A site made mostly of loops and short strands poses an awkward chemical problem. Its glycines and serines give a hydrophobic side chain little to grip, its backbone groups need well-placed partners to replace water, and its acidic and basic residues lie intermingled. Such a site, on a DUF1330 domain-containing protein from Alphaproteobacteria, was the target for a nanobody. All structures and binding outcomes described here were computed, and none was measured.

Target sequence: MAKGYWIGRVDVSDPEGYKEYVAANAAVFRKYGARFLVRGGAFESPEGQSRSRNVVLEFADYATALACYHSPEYQAAKALRDGRSEADMLIIEGYDGPQPG

Starting nanobody: ELQLVESGGGLVQAGGSLTVSCAASGFTLRYQAVGWSRQAPGKERELVAMIISRSYIKYADTVEGRFTISRDNAKNTLYLQMNSLKPEDTAMYYCVAKLGDPLDDDPDRNTYWGQGTQVTVSG

In silico complex, binder last:
């Protein structure tokens, strides 16, 4: 079964306040079995537009990734980042097919 | 290799204006947290201005309204326009770039500094 993912791209305007959201989301991500593959790593963005902080979370499947986002627990945590960031969030199904080579 | 090179410092009379610049090589300034700090003799470095994200700029209280930070992505160059200069603005001005997680509390992790350009305000 293909994994599920969140791909988040975030401009943080209030880093200290944003950490309240980060603290609150930890229990939610643990409940839904999320694993960070990317968490604010250094990056280069050679084409198009980007944001200053990028994350990738992996879930057991797409349905779990969706359930986490729409859960009351996550929505409560998400409210803590209101006014402290601008984000583009994508929830997407992973690819289970052949790899090139 | 990653480099930040400041220029444009000099001697200016109080009330005057000066622009310092910082050319980056080895990485792209676009979308990075970048800014200026300064250090006066016998004092600790102090943040002057920082582009934290594309929509958020932070200034030290002591320079707000007088200094303007900007970035020219085509030239990969950061600028600080300093107006209404005061003798207390005399310092070595350093360009700084943070390439890592903006939420990382370690002030030195993935943080790069230039060698500085001297600004001296007389009068």
């Amino acid at each position: 079964m293909a994994k599920g993912y969140w791909i988040g791209r975030v401009d943080v305007s209030d880093p200290e306040g944003y950490k309240e959201y980060v603290a609150a989301n930890a229990a939610v991500f643990r409940k839904y079995g999320a694993r960070f593959l990317v968490r604010g790593g250094a990056f280069e963005s050679p084409e198009g537009q980007s944001r200053s902080r990028n994350v990738v979370l992996e879930f057991a499947d797409y349905a779990t990734a969706l359930a986490c986002y729409h859960s009351p627990e996550y929505q409560a945590a998400k409210a803590l980042r209101d006014g402290r960031s601008e984000a583009d969030m994508l929830i997407i199904e992973g690819y289970d097919g052949p790899q090139p080579g | 290799e990653l480099q930040l090179v400041e220029s444009g410092g000099g001697l200016v009379q109080a009330g005057g204006s000066l622009t310092v610049s910082c050319a980056a090589s080895g990485f792209t300034l676009r979308y990075q947290a970048v800014g200026w700090s300064r250090q006066a003799p016998g004092k600790e470095r102090e943040l002057v201005a920082m582009i934290i994200s594309r929509s958020y700029i932070k200034y030290a209280d002591t320079v707000e309204g007088r200094f303007t930070i900007s970035r020219d992505n085509a030239k990969n160059t950061l600028y600080l326009q300093m107006n209404s200069l005061k003798p207390e603005d005399t310092a070595m001005y350093y360009c700084v770039a943070k390439l890592g997680d903006p939420l990382d509390d370690d002030p030195d992790r993935n943080t790069y500094w230039g060698q500085g350009t001297q600004v001296t305000v007389s009068g």

Residues are numbered sequentially along each chain, not by an antibody scheme. Every mutation was in the nanobody, whose binding loops are CDR1, CDR2 and CDR3.

## Variant 1: positions 31 and 100

Introduced into the starting binder, isoleucine in place of Tyr31 and alanine in place of Gly100 were a predicted setback for binding. In CDR1, Tyr31 had lain against target Phe43, Ser45, Gln49 and Ser50 and hydrogen-bonded to the backbone of Gly48 and Ser50. In CDR3, Gly100 had grazed target Gly40 and Ala42. The variant could not be placed reliably on the target and was dropped. Isoleucine lacks both ring and hydroxyl, a plausible cause, although the alanine may have contributed.

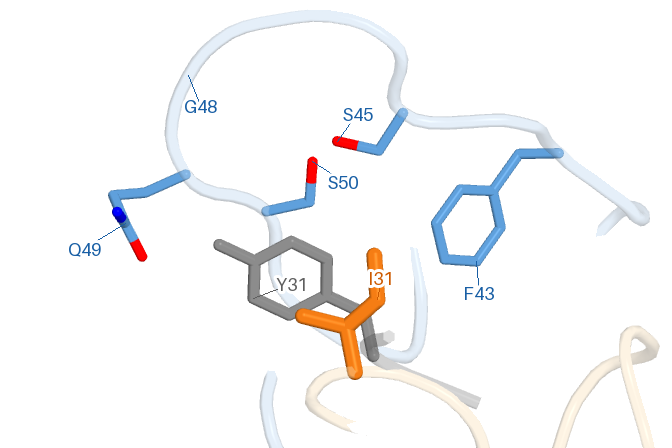
Isoleucine (orange) in place of Tyr31 (gray), with target Phe43, Ser45, Gly48, Gln49 and Ser50 in blue. In every panel, a dashed line is a polar contact in that particular model; the description keeps to bonds found in a majority of the models.

## Variant 2: position 32

When the binder took on tyrosine in place of Gln32, the predicted result was a loss of binding. This CDR1 glutamine had hydrogen-bonded to the backbone of target Phe43. No dependable model of the new complex emerged, but a rigid ring probably could not stand in for the flexible amide. The starting design was retained.

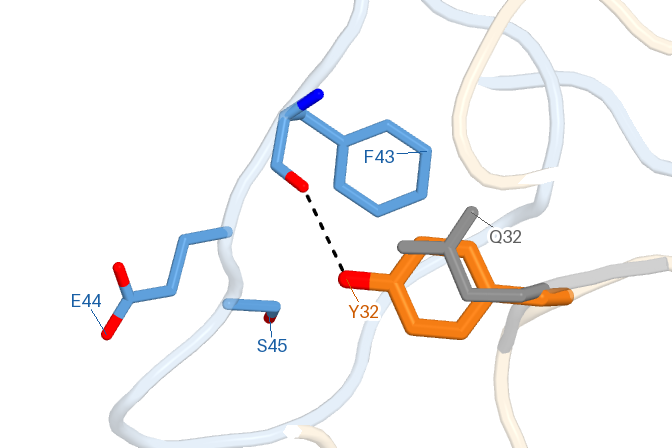
Tyrosine in place of Gln32, with target Phe43, Glu44 and Ser45.

## Variant 3: position 102

In the mutant with tyrosine in place of Pro102, predicted binding was enhanced. The CDR3 proline had rested on target Arg53. Tyrosine kept that contact, reached target Val12 and Ser52, and hydrogen-bonded to Ser52 and the Val12 backbone. Binder Ser53 and Arg54 also gained bonds to the target backbone, though Arg54 lost one to target Gln49. A large ring with a polar tip apparently suited these strands, and this became the best design so far.

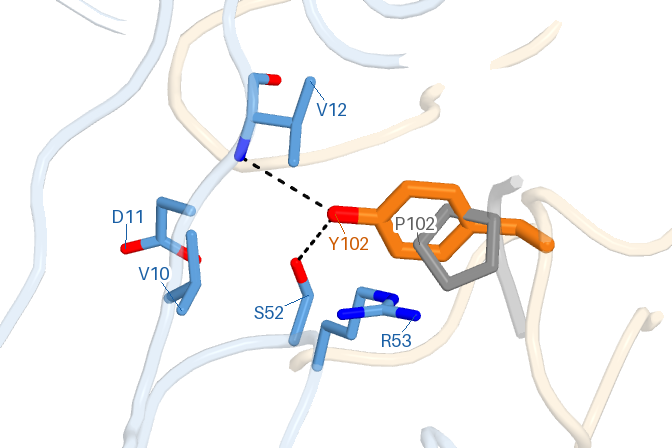
Tyrosine in place of Pro102, with target Val12, Ser52 and Arg53.

## Variant 4: position 110

The variant with histidine in place of Asn110 was expected to bind about as well as the best design so far. The CDR3 asparagine had no consistent partner, whereas histidine leaned on target Ala42. Meanwhile, binder Tyr102 lost its bond to the target Val12 backbone. Gain and loss may have cancelled, and the mutation was not kept.

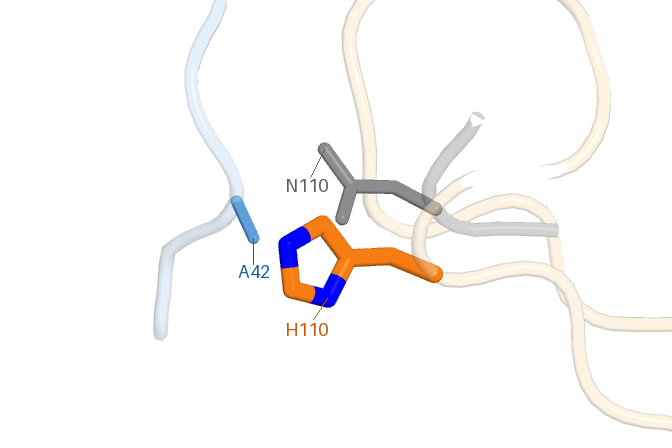
Histidine in place of Asn110, with target Ala42.

## Variant 5: positions 31 and 101

Introduced together, leucine in place of Tyr31 and tyrosine in place of Asp101 were a setback for modelled binding. Leucine still touched target Phe43 and Ser50 but gave up the hydrogen bonds to Gln49 and the Ser50 backbone. In CDR3, Tyr101 preserved the backbone pairing with target Gly40 and lay against Val12 and Arg53, but the salt bridge to Arg53 disappeared. New packing seemingly did not repay the lost polar interactions. Neither mutation was kept.

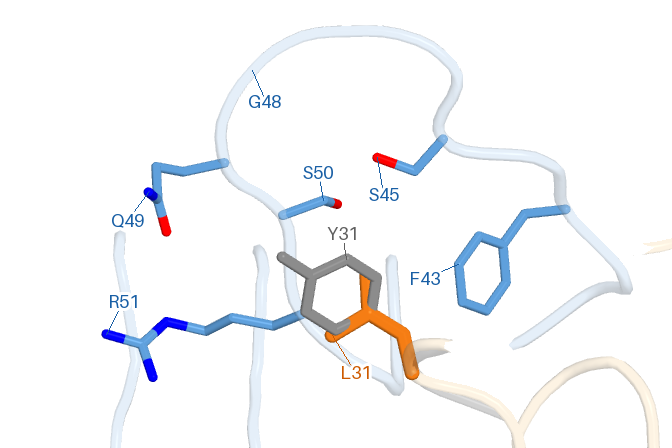
Leucine in place of Tyr31, with target Phe43, Gln49 and Ser50.

## Variant 6: positions 33 and 53

When the binder took on isoleucine in place of Ala33 and glycine in place of Ser53, the result was a predicted improvement in binding. In CDR1, isoleucine reached target Ser52, where alanine had made no lasting contact. In CDR2, glycine surrendered the serine's packing against target Asp11 and its bond to the Val12 backbone. Neighbouring binder Arg54 moved its salt bridge from target Asp11 to Asp88, settled against Arg51 and bonded to Asp11 through its own backbone. Glycine may have made room for this rearrangement, but the two mutations were not separated. Both were carried forward.

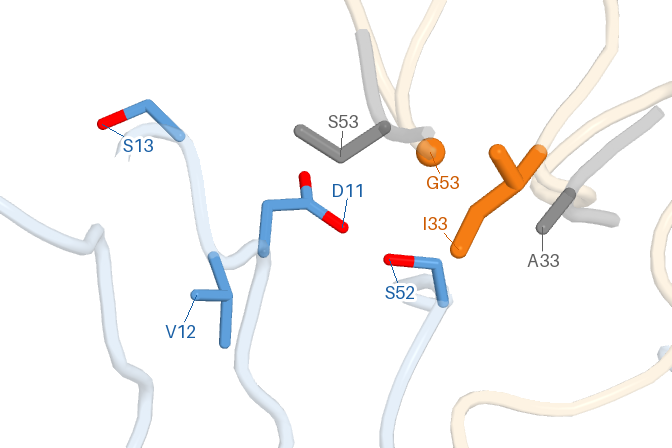
Glycine in place of Ser53 and isoleucine in place of Ala33, with target Asp11, Val12, Ser13 and Ser52.

## Variant 7: positions 99 and 110

With phenylalanine in place of Leu99 and histidine in place of Asn110, computed binding was diminished. Leu99 in CDR3 had packed against target Ala42, which the ring only brushed, and His110 lost the asparagine's faint contact with the same residue. The flat ring may have fitted less well than leucine. The pair was discarded.

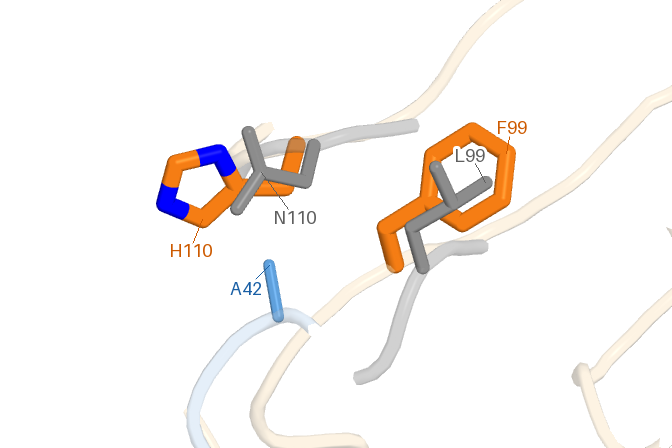
Phenylalanine in place of Leu99 and histidine in place of Asn110, with target Ala42.

## Variant 8: positions 28 and 53

The variant with aspartate in place of Thr28 and serine in place of Gly53 was predicted to bind far less tightly than the best design so far. Thr28 in CDR1 had skimmed target Glu44, but aspartate, possibly repelled by it, found no partner. Serine again pressed on target Asp11, while binder Gln32 lost its hold on target Phe43. Either mutation could have disturbed the fit, and neither was kept.

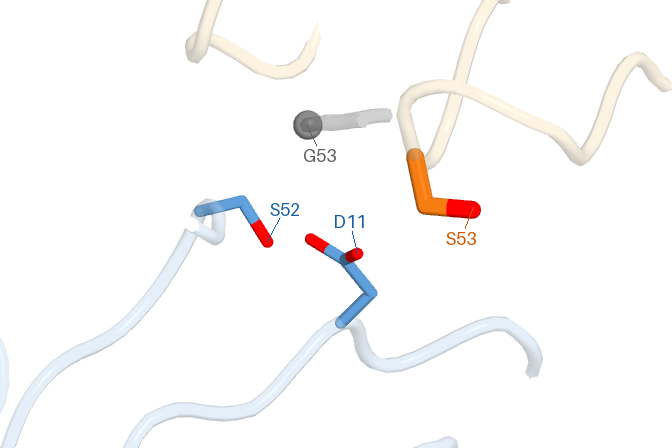
Serine in place of Gly53, with target Asp11 and Ser52.

## Variant 9: positions 32 and 53

Introduced into this binder, asparagine in place of Gln32 and glutamate in place of Gly53 were a large predicted setback and were dropped. The modelled complex was too uncertain to show contacts. The shorter amide may have fallen short of target Phe43, and glutamate would have brought bulk and like charge near target Asp11.

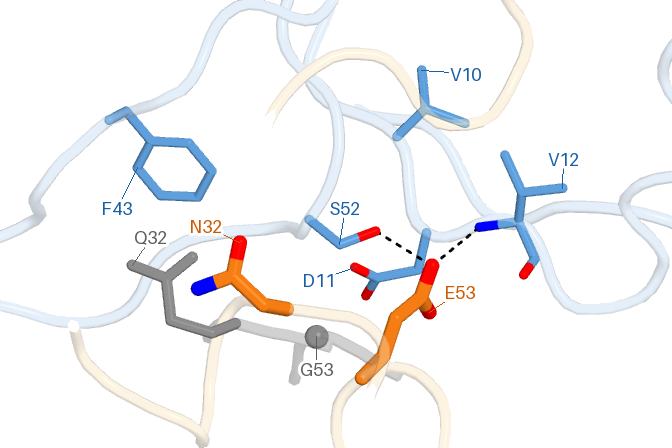
Glutamate in place of Gly53 and asparagine in place of Gln32, with target Asp11, Phe43 and Ser52.

## Variant 10: position 53

When the binder took on threonine in place of Gly53, the result was a large loss of predicted binding. Threonine touched target Asp11 and Val12 more fully than glycine had. However, binder Ile33 left target Ser52, and binder Arg54 lost its backbone bond to target Asp11 and its packing against Arg51. This single mutation suggested that a side chain here acted as a wedge, gaining contact at its neighbours' expense. Glycine stayed.

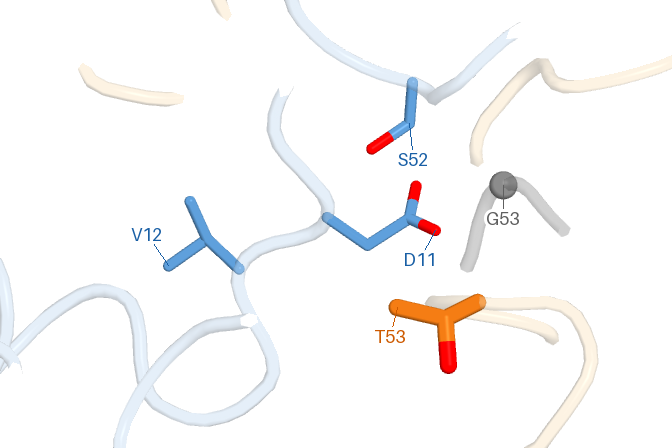
Threonine in place of Gly53, with target Asp11, Val12 and Ser52.

## Variant 11: position 32

In the mutant with tryptophan in place of Gln32, predicted binding was sharply diminished. Glutamine had both packed against target Phe43 and bonded to its backbone. Tryptophan, like tyrosine earlier, gave no trustworthy arrangement of the complex. The position appeared to need a slender polar side chain, and glutamine was retained.

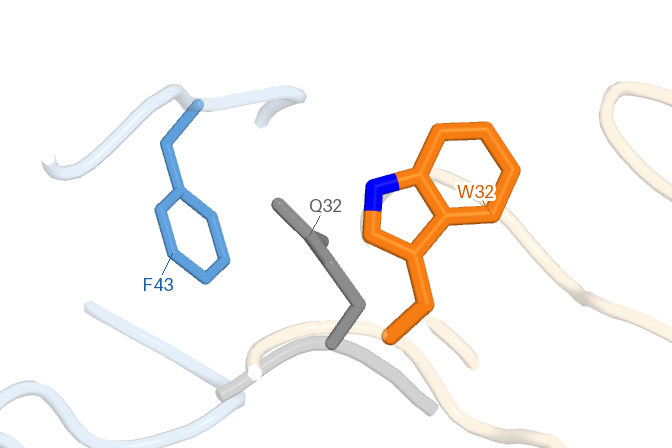
Tryptophan in place of Gln32, with target Phe43.

## Variant 12: positions 52 and 110

The variant with leucine in place of Ile52 and serine in place of Asn110 was expected to bind less tightly than the best design so far. In CDR2, leucine kept the isoleucine's light contact with target Asp11, Val12 and Ser13 but not Ser52, and serine no longer reached target Ala42. Binder Tyr102 gained interactions while Asp101 lost packing, so the contacts offered no clear explanation. The variant was set aside.

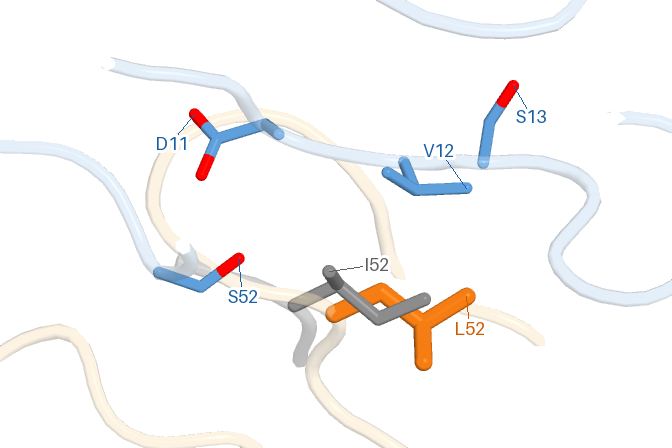
Leucine in place of Ile52, with target Asp11, Val12, Ser13 and Ser52.

## Variant 13: positions 52 and 103

Introduced together, lysine in place of Ile52 and aspartate in place of Leu103 were a severe setback for computed binding. Lysine gained a hydrogen bond to the target Val12 backbone. In CDR3, aspartate exchanged the leucine's packing against target Tyr18 and Arg53 for salt bridges with Arg39 and Arg53. Charged groups must shed water to enter an interface, and the new bonds probably covered neither that cost nor the lost hydrophobic contact. Both mutations were rejected.

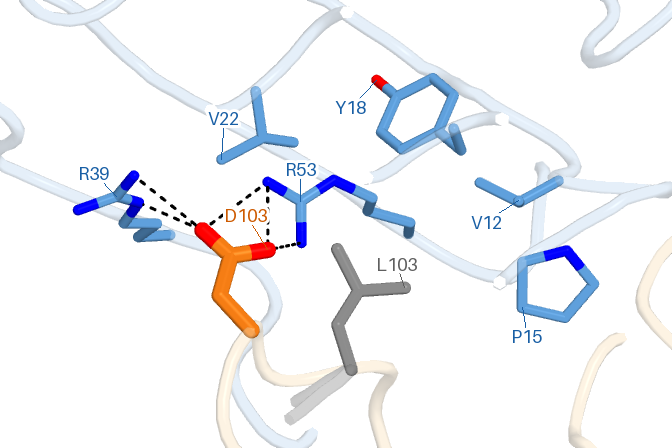
Aspartate in place of Leu103, with target Tyr18, Arg39 and Arg53.

## Variant 14: positions 33 and 102

When the binder took back alanine in place of Ile33 and proline in place of Tyr102, the predicted result was weaker binding. Alanine did not reach target Ser52. Proline returned to target Arg53, leaving Gly40 and Gly41, where the tyrosine had come to lie. Both larger side chains plausibly supplied useful packing, and both were retained.

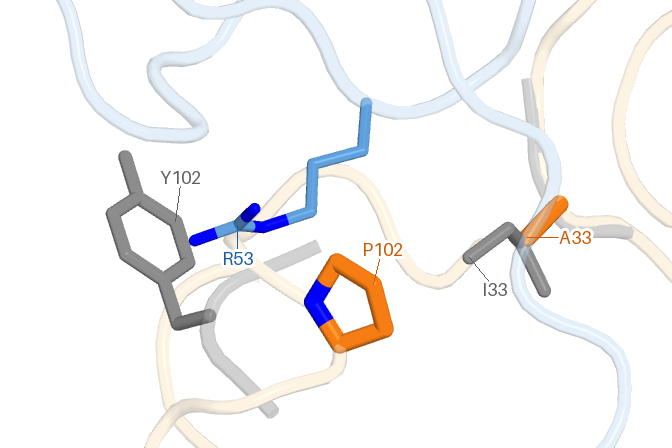
Proline in place of Tyr102 and alanine in place of Ile33, with target Arg53 and the old binder laid onto the new pose.

## Variant 15: positions 53 and 56

With tyrosine in place of Gly53 and leucine in place of Tyr56, modelled binding was greatly diminished. Tyr56 in CDR2 had rested against target Ser13, and Gly53 had lain near Asp11 and Ser52. The variant could not be positioned with confidence and was dropped. Crowding at position 53 would agree with the threonine result, though losing the Tyr56 ring may also have mattered.

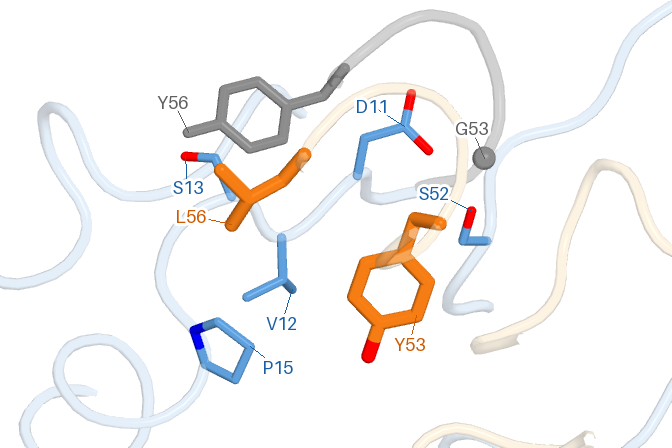
Tyrosine in place of Gly53 and leucine in place of Tyr56, with target Asp11, Ser13 and Ser52.

## Variant 16: positions 53 and 102

The variant with serine in place of Gly53 and isoleucine in place of Tyr102 was predicted to bind less tightly than the best design so far. Isoleucine met target Pro15 instead of Gly40 and Gly41. Serine touched target Asp11, and binder Arg54 lost the interactions it had gained when glycine arrived, again suggesting that positions 53 and 54 were coupled. Neither mutation was kept.

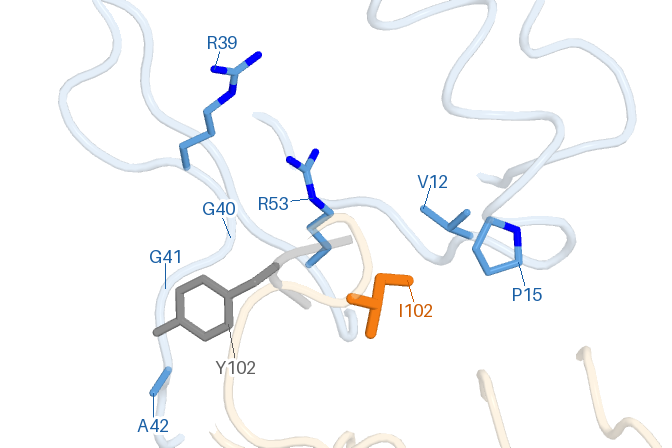
Isoleucine in place of Tyr102, with target Pro15, Gly40 and Gly41.

## Variant 17: positions 29 and 30

Introduced into CDR1, phenylalanine in place of Leu29 and lysine in place of Arg30 were a predicted improvement for binding. Neither old residue had touched the target consistently, nor did the phenylalanine, and lysine only grazed target Gly48. The contacts did not explain the gain, although an effect on loop shape was possible. Both mutations were carried forward.

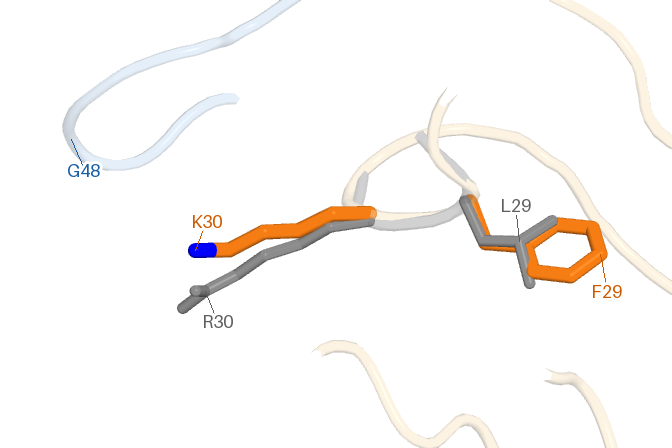
Lysine in place of Arg30 and phenylalanine in place of Leu29, with target Gly48.

## Variant 18: position 102

When the binder took on isoleucine in place of Tyr102 alone, the result was a loss of predicted binding. The side chain again left target Gly40 and Gly41 for Pro15. Binder Leu99 lost target Ala42, and binder Asp101 traded its packing and backbone bond with target Arg53 for a salt bridge. A flat ring probably covered the glycines better than a branched chain could, and tyrosine stayed.

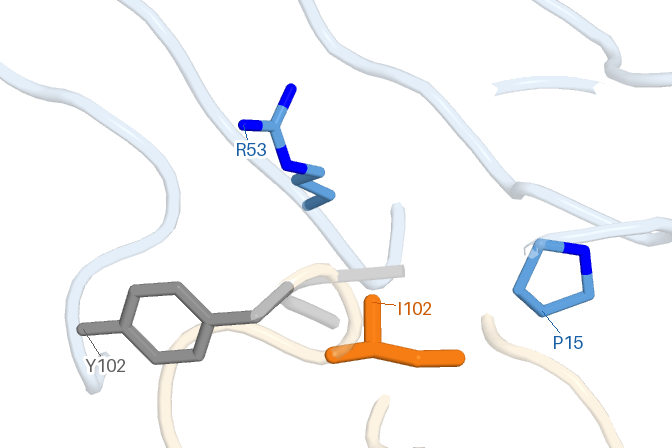
Isoleucine in place of Tyr102, with target Pro15 and Arg53 and the old binder laid onto the new pose.

## The resulting design

The best design overall was variant 17, predicted to bind far better than the starting nanobody through a confidently modelled interface. Its new residues were Phe29, Lys30, Ile33, Gly53 and Tyr102.

Final nanobody: ELQLVESGGGLVQAGGSLTVSCAASGFTFKYQIVGWSRQAPGKERELVAMIIGRSYIKYADTVEGRFTISRDNAKNTLYLQMNSLKPEDTAMYYCVAKLGDYLDDDPDRNTYWGQGTQVTVSG

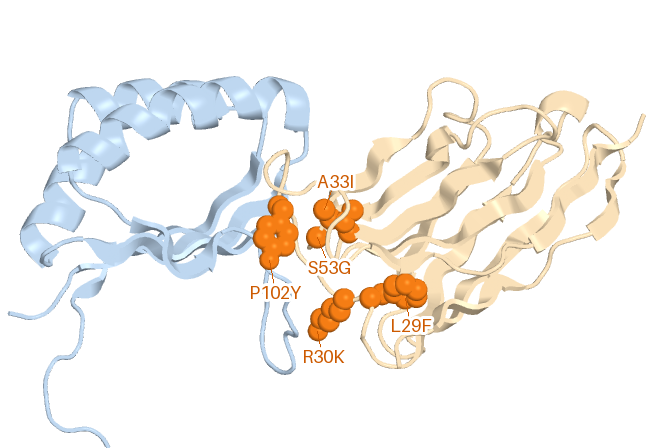
The whole final complex, with the target pale blue, the binder pale orange and the side chains that differ from the start as orange spheres.

The predictions favored a binder that combined close packing with hydrogen bonds to the target backbone. In CDR1, this meant a hydroxyl-bearing ring at position 31 and a long, slim amide at 32, both against target Phe43, with isoleucine at 33 reaching target Ser52. Phe29 and Lys30 were favored as a pair, for reasons that remained unclear. In CDR2, glycine at 53 appeared to let Arg54 engage target Asp11, Arg51 and Asp88. In CDR3, the preferred arrangement had leucine at 99 against target Ala42, the backbone of Asp101 paired with target Gly40 and Ser52, an aromatic ring at 102 over target Gly40 and Gly41, and a hydrophobic side chain at 103 against target Val12, Tyr18 and Arg53. Binder Asp104 and Asp105 formed salt bridges with target Lys19 and Arg39, respectively, but were never varied.

The predictions most directly disfavored large rings at position 32, threonine at 53 and isoleucine at 102. Paired mutations argued, less decisively, against other side chains at 53, aliphatic replacements at 31, and charges in place of the hydrophobic residues at 52 and 103, even when those charges found partners on the target.